# Fitting a nanobody to a secretion chaperone

The target is a type III secretion system chaperone from Comamonadaceae. The site is mostly helical, with contributions from strands and loops.

Target sequence: MKSSAPADPASARLLQAYASQYGLTAPGAASSSAPVDMTVDGIYRIRLRALPQGGVAVSARLRTLPEPGPARDDMLLGVARLACGTMKDHASGCVVDERGRAIWLQQTASAASSQDIDDAVGGLVNALAFWSKAIATV

Starting nanobody: QVQLVESGGGLVQPGGSLRLSCAASGFSIRIFYMIWVRQAPGKGPEWIAYIRGGRESFRDDSTKGRFTISRDNAKNTLYLQMTSLKPEDTALYYCARYFFAPGELEYRGPGTQVTVSS

Modelled complex:
Amino acid sequence: MKSSAPADPASARLLQAYASQYGLTAPGAASSSAPVDMTVDGIYRIRLRALPQGGVAVSARLRTLPEPGPARDDMLLGVARLACGTMKDHASGCVVDERGRAIWLQQTASAASSQDIDDAVGGLVNALAFWSKAIATV
Amino acid sequence: QVQLVESGGGLVQPGGSLRLSCAASGFSIRIFYMIWVRQAPGKGPEWIAYIRGGRESFRDDSTKGRFTISRDNAKNTLYLQMTSLKPEDTALYYCARYFFAPGELEYRGPGTQVTVSS
């Protein structure tokens, strides 16, 4: 995932404060819009990024896509069916990254407070725990 | 290592109050959905309340009016404040991490016994 536009300054400041509070990898010499990485339970790898329009996106890489062809088509269809069947349970959504050949889970926090970021990370981790198991059966 | 350890149970008279604690180690309680469950003798487990993204939810209105779920992120501890206790609340109470769909519990503690009797 990437953005070429500069992040909203207030959201970037909130994310940097959040990162500092929890000892996350936030290179201080880099731009205020640099992504922040965190690990939950040693296994859930979460990327946080302040958005140009405001808010903080939290994301995790779910799966590598097969090469174009029938296997990719079958996987994407299975993911779409599962996503439809579980929409009420998760605020995180699947995002297909064709260039990077990956499926991501993503959720956006409004970034009014550090609790909004915590809520989004928690929702993403819950969704990722579900999807990591479920996608293996697709 | 992930651990959950409950405390604060005991023998109490009807109408009494207890505050249960669930001390967590090996993970940050602020990130995960946390739930209180009880199991009465001869019955299956019954979820009571959970905390999700800083918001609480209760299984039914009768416990919502008498019980309060909360957490202290600095102490990494989950709480269940119980008031107006009834004999029907007699059970083993335990906490767990909760994954919403499919509704799985992980790393439940050994529990703390609550006995309400005259």

None of these binders has been made or assayed, so structures and outcomes alike are predictions. Numbering runs sequentially along each chain, without an antibody scheme. Every change is to the binder, and each step is compared with the template, the best design so far.

## 1. F32Y+Y98F

Q: In CDR1, F32 rests on target V40 and V125, while Y98 in CDR3 has no steady contact. What does F32Y+Y98F do?

A: The pair is computed to be unfavorable, and no reliable pose emerges. A hydroxyl may suit the valines poorly, though either change could be responsible.

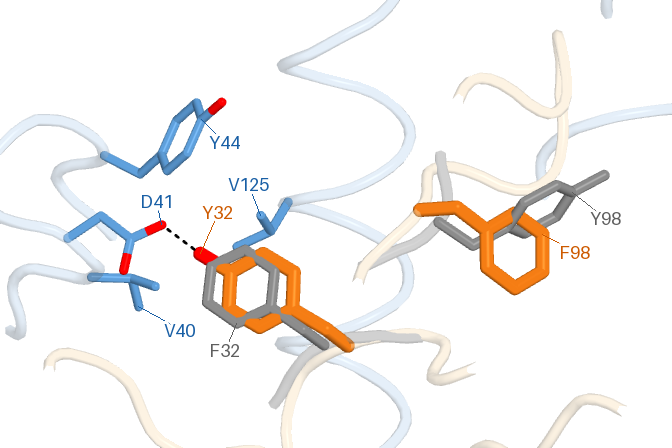
F32Y+Y98F near target V40, D41, Y44 and V125, with old side chains gray, new ones orange and target residues blue. In every panel, a dashed line is a polar contact in that particular model; a bond that most other predictions lack is treated as absent in the text.

## 2. F27E+F100H

Q: CDR1's F27 grazes target D41, and the backbone of CDR3's F100 hydrogen-bonds to target N126. How does F27E+F100H fare?

A: It is a poorer predicted binder, with uncertain placement. Repulsion between the new glutamate and target D41 is one possible cause.

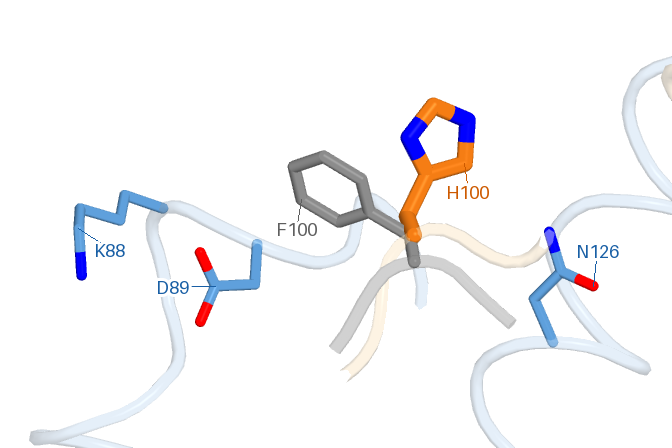
F100H with target K88, D89 and N126.

## 3. S28D

Q: S28 in CDR1 makes no lasting contact with the target. What happens with S28D?

A: The modelled interaction gets much weaker, and the pose becomes uncertain. The serine's contacts offer no explanation, though added negative charge may be unwelcome near the site's aspartates.

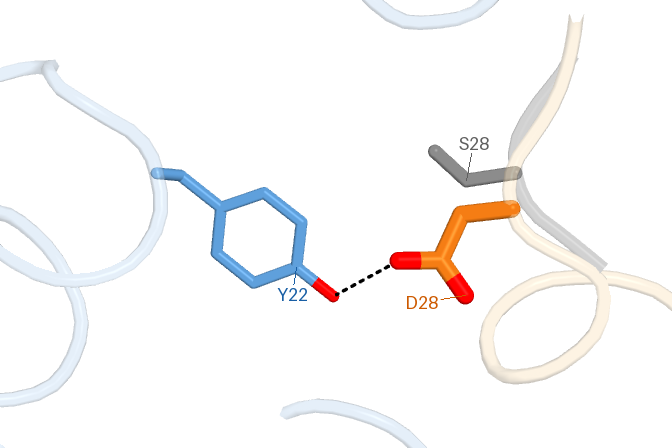
S28D with target Y22.

## 4. F99E+F100D

Q: In CDR3, F99 lies against target N126 and A129, beside F100's backbone bond. What comes of F99E+F100D?

A: This is a far poorer predicted binder that cannot be placed reliably. Carboxylates are costly to remove from water, so they probably substitute badly for aromatic rings here.

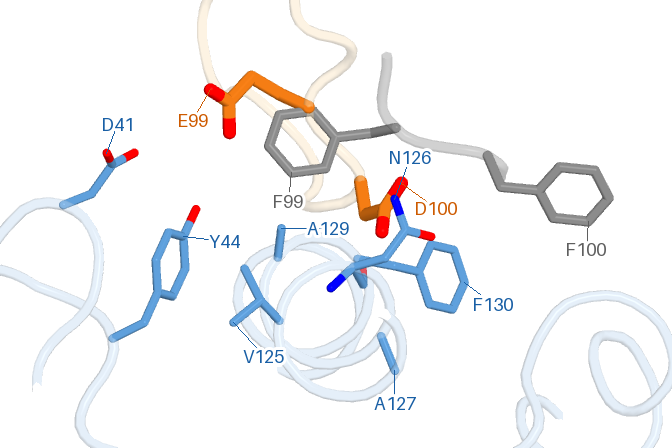
F99E+F100D laid onto the template's pose, with target D41, Y44, V125, N126, A127, A129 and F130.

## 5. R30K

Q: CDR1's R30 touches target Y22 and D118, hydrogen-bonding to the tyrosine and forming a salt bridge with the aspartate. What does R30K do?

A: It is computed to be strongly unfavorable, leaving no dependable pose. Lysine keeps the charge, so arginine's reach and flat, hydrogen-bonding guanidinium group likely matter.

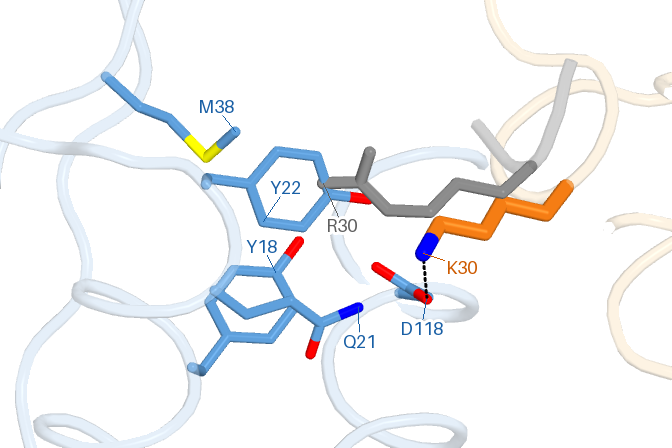
R30K with target Y18, Q21, Y22, M38 and D118.

## 6. R30E+R97Y

Q: R30 pairs with target D118, and R97 in CDR3 with target D41. How does R30E+R97Y compare?

A: The modelled interaction gets far weaker, with no clear binding geometry. Neither replacement can form a salt bridge with aspartate, a plausible cause, but their effects cannot be separated.

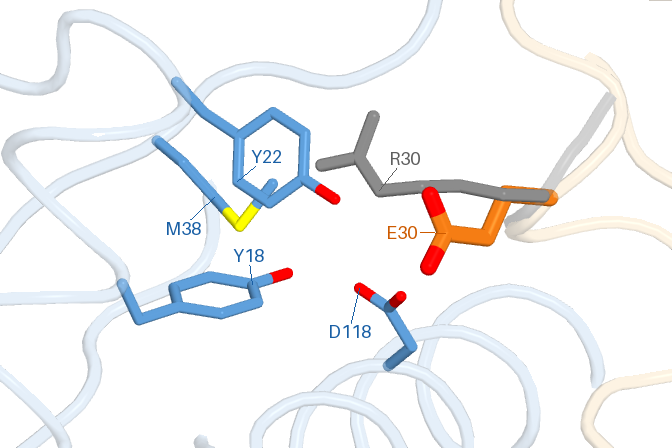
R30E laid onto the template's pose, with target Y18, Y22, M38 and D118.

## 7. R30D

Q: What about R30D alone, at the position facing target Y22 and D118?

A: The result is a much poorer predicted binder whose placement is unresolved. Aspartate is probably too short to reproduce arginine's contacts and may repel target D118.

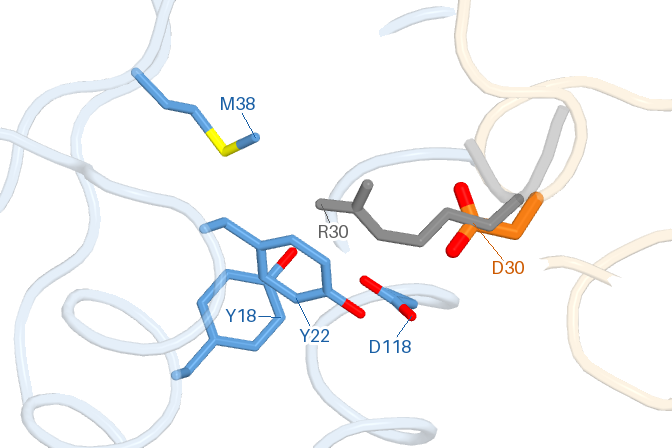
R30D overlaid on the template's pose, with target Y18, Y22, M38 and D118.

## 8. R30K+R97K

Q: R30K+R97K puts lysines where arginines meet target D118 and D41. What follows?

A: The pair is computed to be highly unfavorable, and no convincing pose appears. R30K alone already does this, so the step says little about position 97.

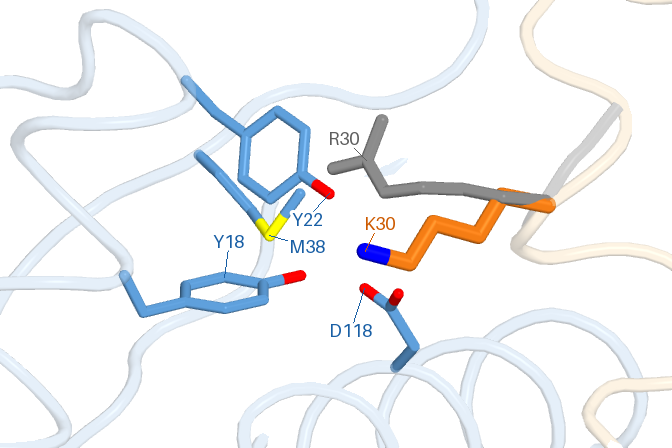
R30K overlaid on the template's pose, with target Y18, Y22, M38 and D118.

## 9. R52L+A101L

Q: R52 in CDR2 has no steady partner, and A101 in CDR3 touches target D89. How does R52L+A101L fare?

A: The modelled interaction gets stronger, and this becomes the template. L52 meets target D119 and G122, while L101 spans target T86, D89, H90 and F130. Binder Y98 also gains a backbone hydrogen bond to target N126. The leucines probably bury more surface, though neither can be credited alone.

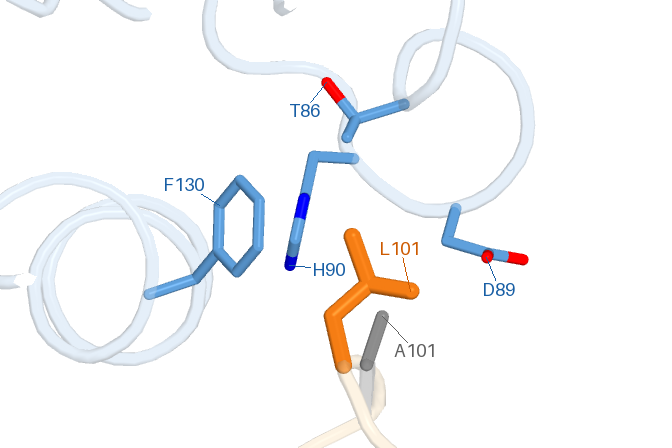
A101L with target T86, D89, H90 and F130.

## 10. I31F+P102L

Q: CDR1's I31 now sits against target V40, D118 and V121, while CDR3's P102 lacks a stable contact. What does I31F+P102L do?

A: It gives a better predicted binder, and both changes carry forward. F31 keeps those partners and adds target M38, and L102 reaches target A129 and F130. Together they plausibly cover more hydrophobic surface.

Other contacts shift too. Binder F32 gains target D41 and Y44, and binder L52 loses target D119. Target N126 now rests against binder F100, losing its contact with F99 and its bond to Y98.

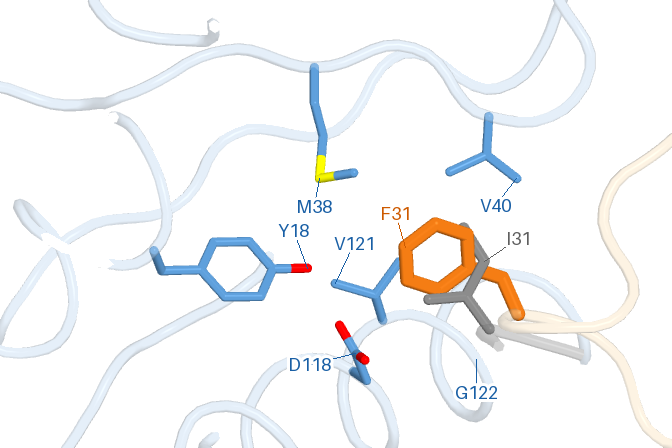
I31F with target Y18, M38, V40, D118, V121 and G122.

## 11. R30Y+F100L

Q: R30 now hydrogen-bonds to target Y18 and Y22 while pairing with D118, and binder F100 engages target N126. What comes of R30Y+F100L?

A: The modelled interaction gets much weaker, and the pose is in doubt. Losing the arginine's salt bridge is a likely cause, although F100L may contribute.

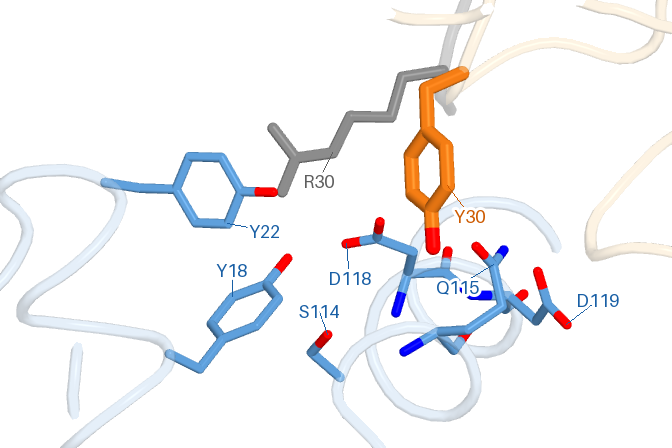
R30Y laid onto the template's pose, with target Y18, Y22, S114, Q115, D118 and D119.

## 12. F100R

Q: F100 leans on target N126 and bonds to it through the backbone. What happens with F100R?

A: The change is computed to be favorable and joins the template. R100 keeps the backbone bond and adds a hydrogen bond to the backbone of target D89. A long side chain tipped with donors can apparently reach a partner that phenylalanine cannot use.

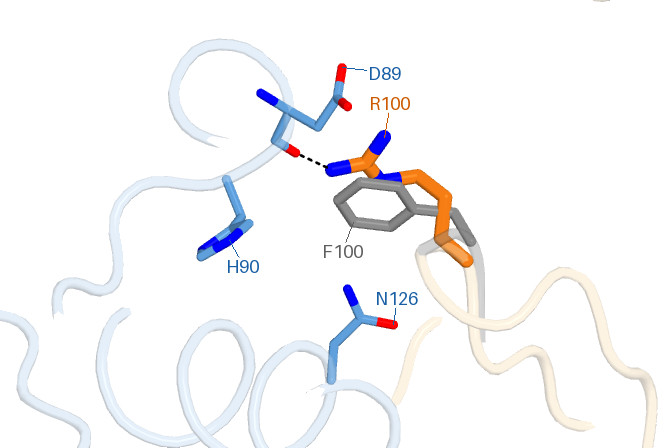
F100R with target D89, H90 and N126.

## 13. F32H

Q: F32 nestles among target V40, D41, Y44 and V125. How does F32H compare?

A: It is a poorer predicted binder. H32 hydrogen-bonds to target D41 but loses the phenylalanine's packing. Binder S28 gains a backbone bond to that same aspartate, and binder L102 touches target K133. These additions seem not to repay the lost hydrophobic contact.

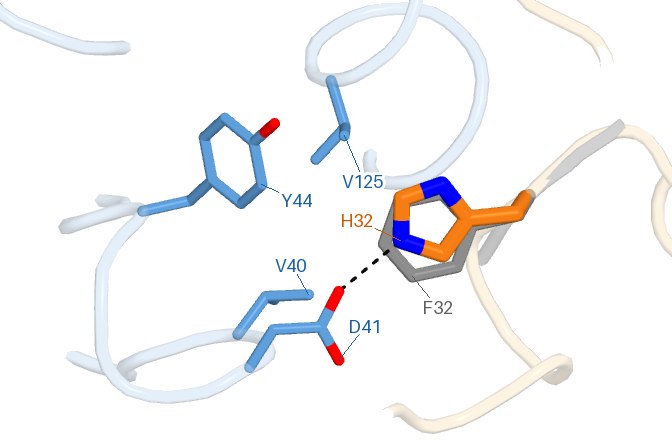
F32H with target V40, D41, Y44 and V125.

## 14. F99L+R100P

Q: F99 now contacts target Y44 and A129, while binder R100 bonds to target D89 and N126. What does F99L+R100P do?

A: The modelled interaction gets weaker. L99 keeps only target A129, and P100 touches target N126 without the arginine's hydrogen bonds, consistent with proline having no donor. Either loss could outweigh a new contact between binder L102 and target K133.

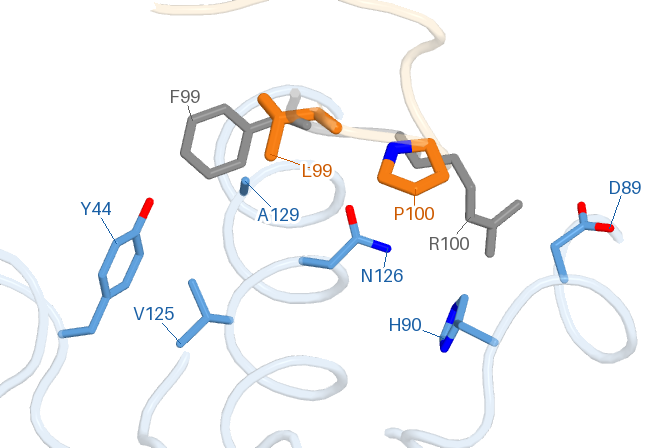
F99L+R100P with target Y44, D89, H90, V125, N126 and A129.

## 15. F99E

Q: F99E replaces the ring lying against target Y44 and A129. What is its effect alone?

A: It is computed to be strongly unfavorable, with no trustworthy pose. This patch probably favors a nonpolar ring over a buried charge.

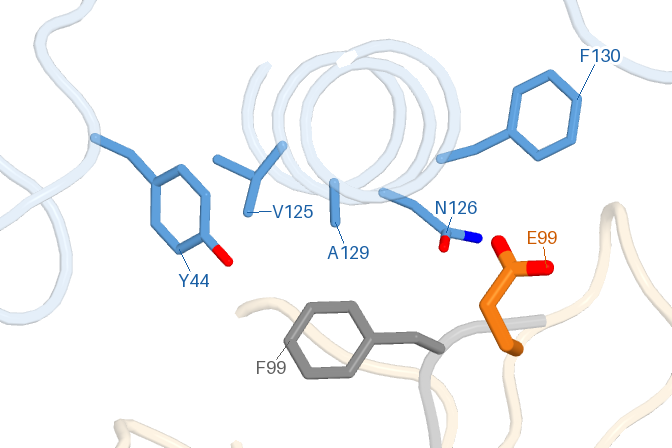
F99E with target Y44, V125, N126, A129 and F130.

## 16. R30M+L102F

Q: R30 engages target Y18, Y22 and D118, and binder L102 covers target A129 and F130. How does R30M+L102F fare?

A: It is a far poorer predicted binder, and its position is unsettled. Methionine cannot replace arginine's salt bridge, which may explain the result, but the larger ring at 102 could also interfere.

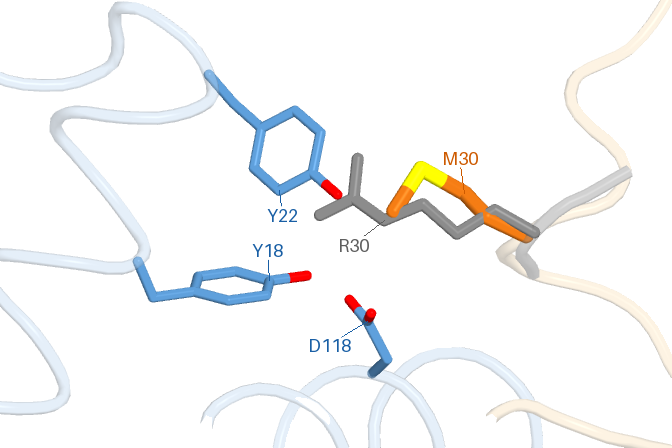
R30M with target Y18, Y22 and D118.

## What this target wants

The best design comes from step 12. It carries I31F+R52L+F100R+A101L+P102L and is a far better predicted binder than the start, with a confidently modelled interface.

Final sequence: QVQLVESGGGLVQPGGSLRLSCAASGFSIRFFYMIWVRQAPGKGPEWIAYILGGRESFRDDSTKGRFTISRDNAKNTLYLQMTSLKPEDTALYYCARYFRLLGELEYRGPGTQVTVSS

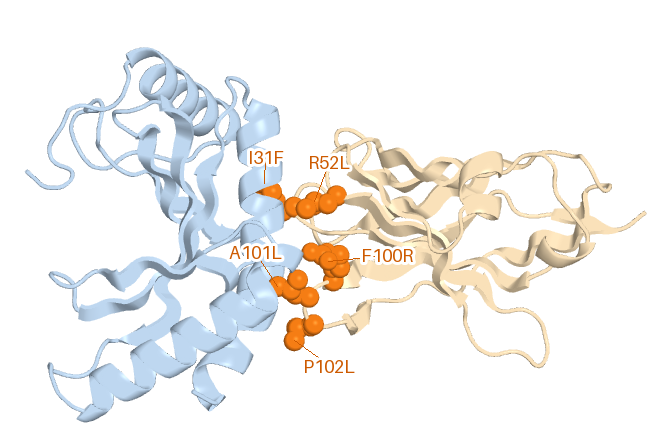
The final complex, with the target pale blue, the binder pale orange and side chains that differ from the start as orange spheres.

The predictions favor a broad hydrophobic surface supported by specific polar contacts. In CDR1, that means arginine at 30 facing target Y18, Y22 and D118, and phenylalanines at 31 and 32 over the patch around target V40.

In CDR3, they favor phenylalanine at 99 against target Y44 and A129, and arginine at 100 reaching the backbone of target D89, with the loop's own backbone bonded to target N126. Leucines at 101 and 102 meet target F130, and CDR2's L52 meets target G122, though these and F31 are supported only by paired changes. Binder R97 and E104 keep salt bridges to target D41 and K133, respectively.

The predictions argue against replacing binder R30, even with lysine, placing acidic side chains at 28 or 99, or trading the packing of F32 for a more polar ring.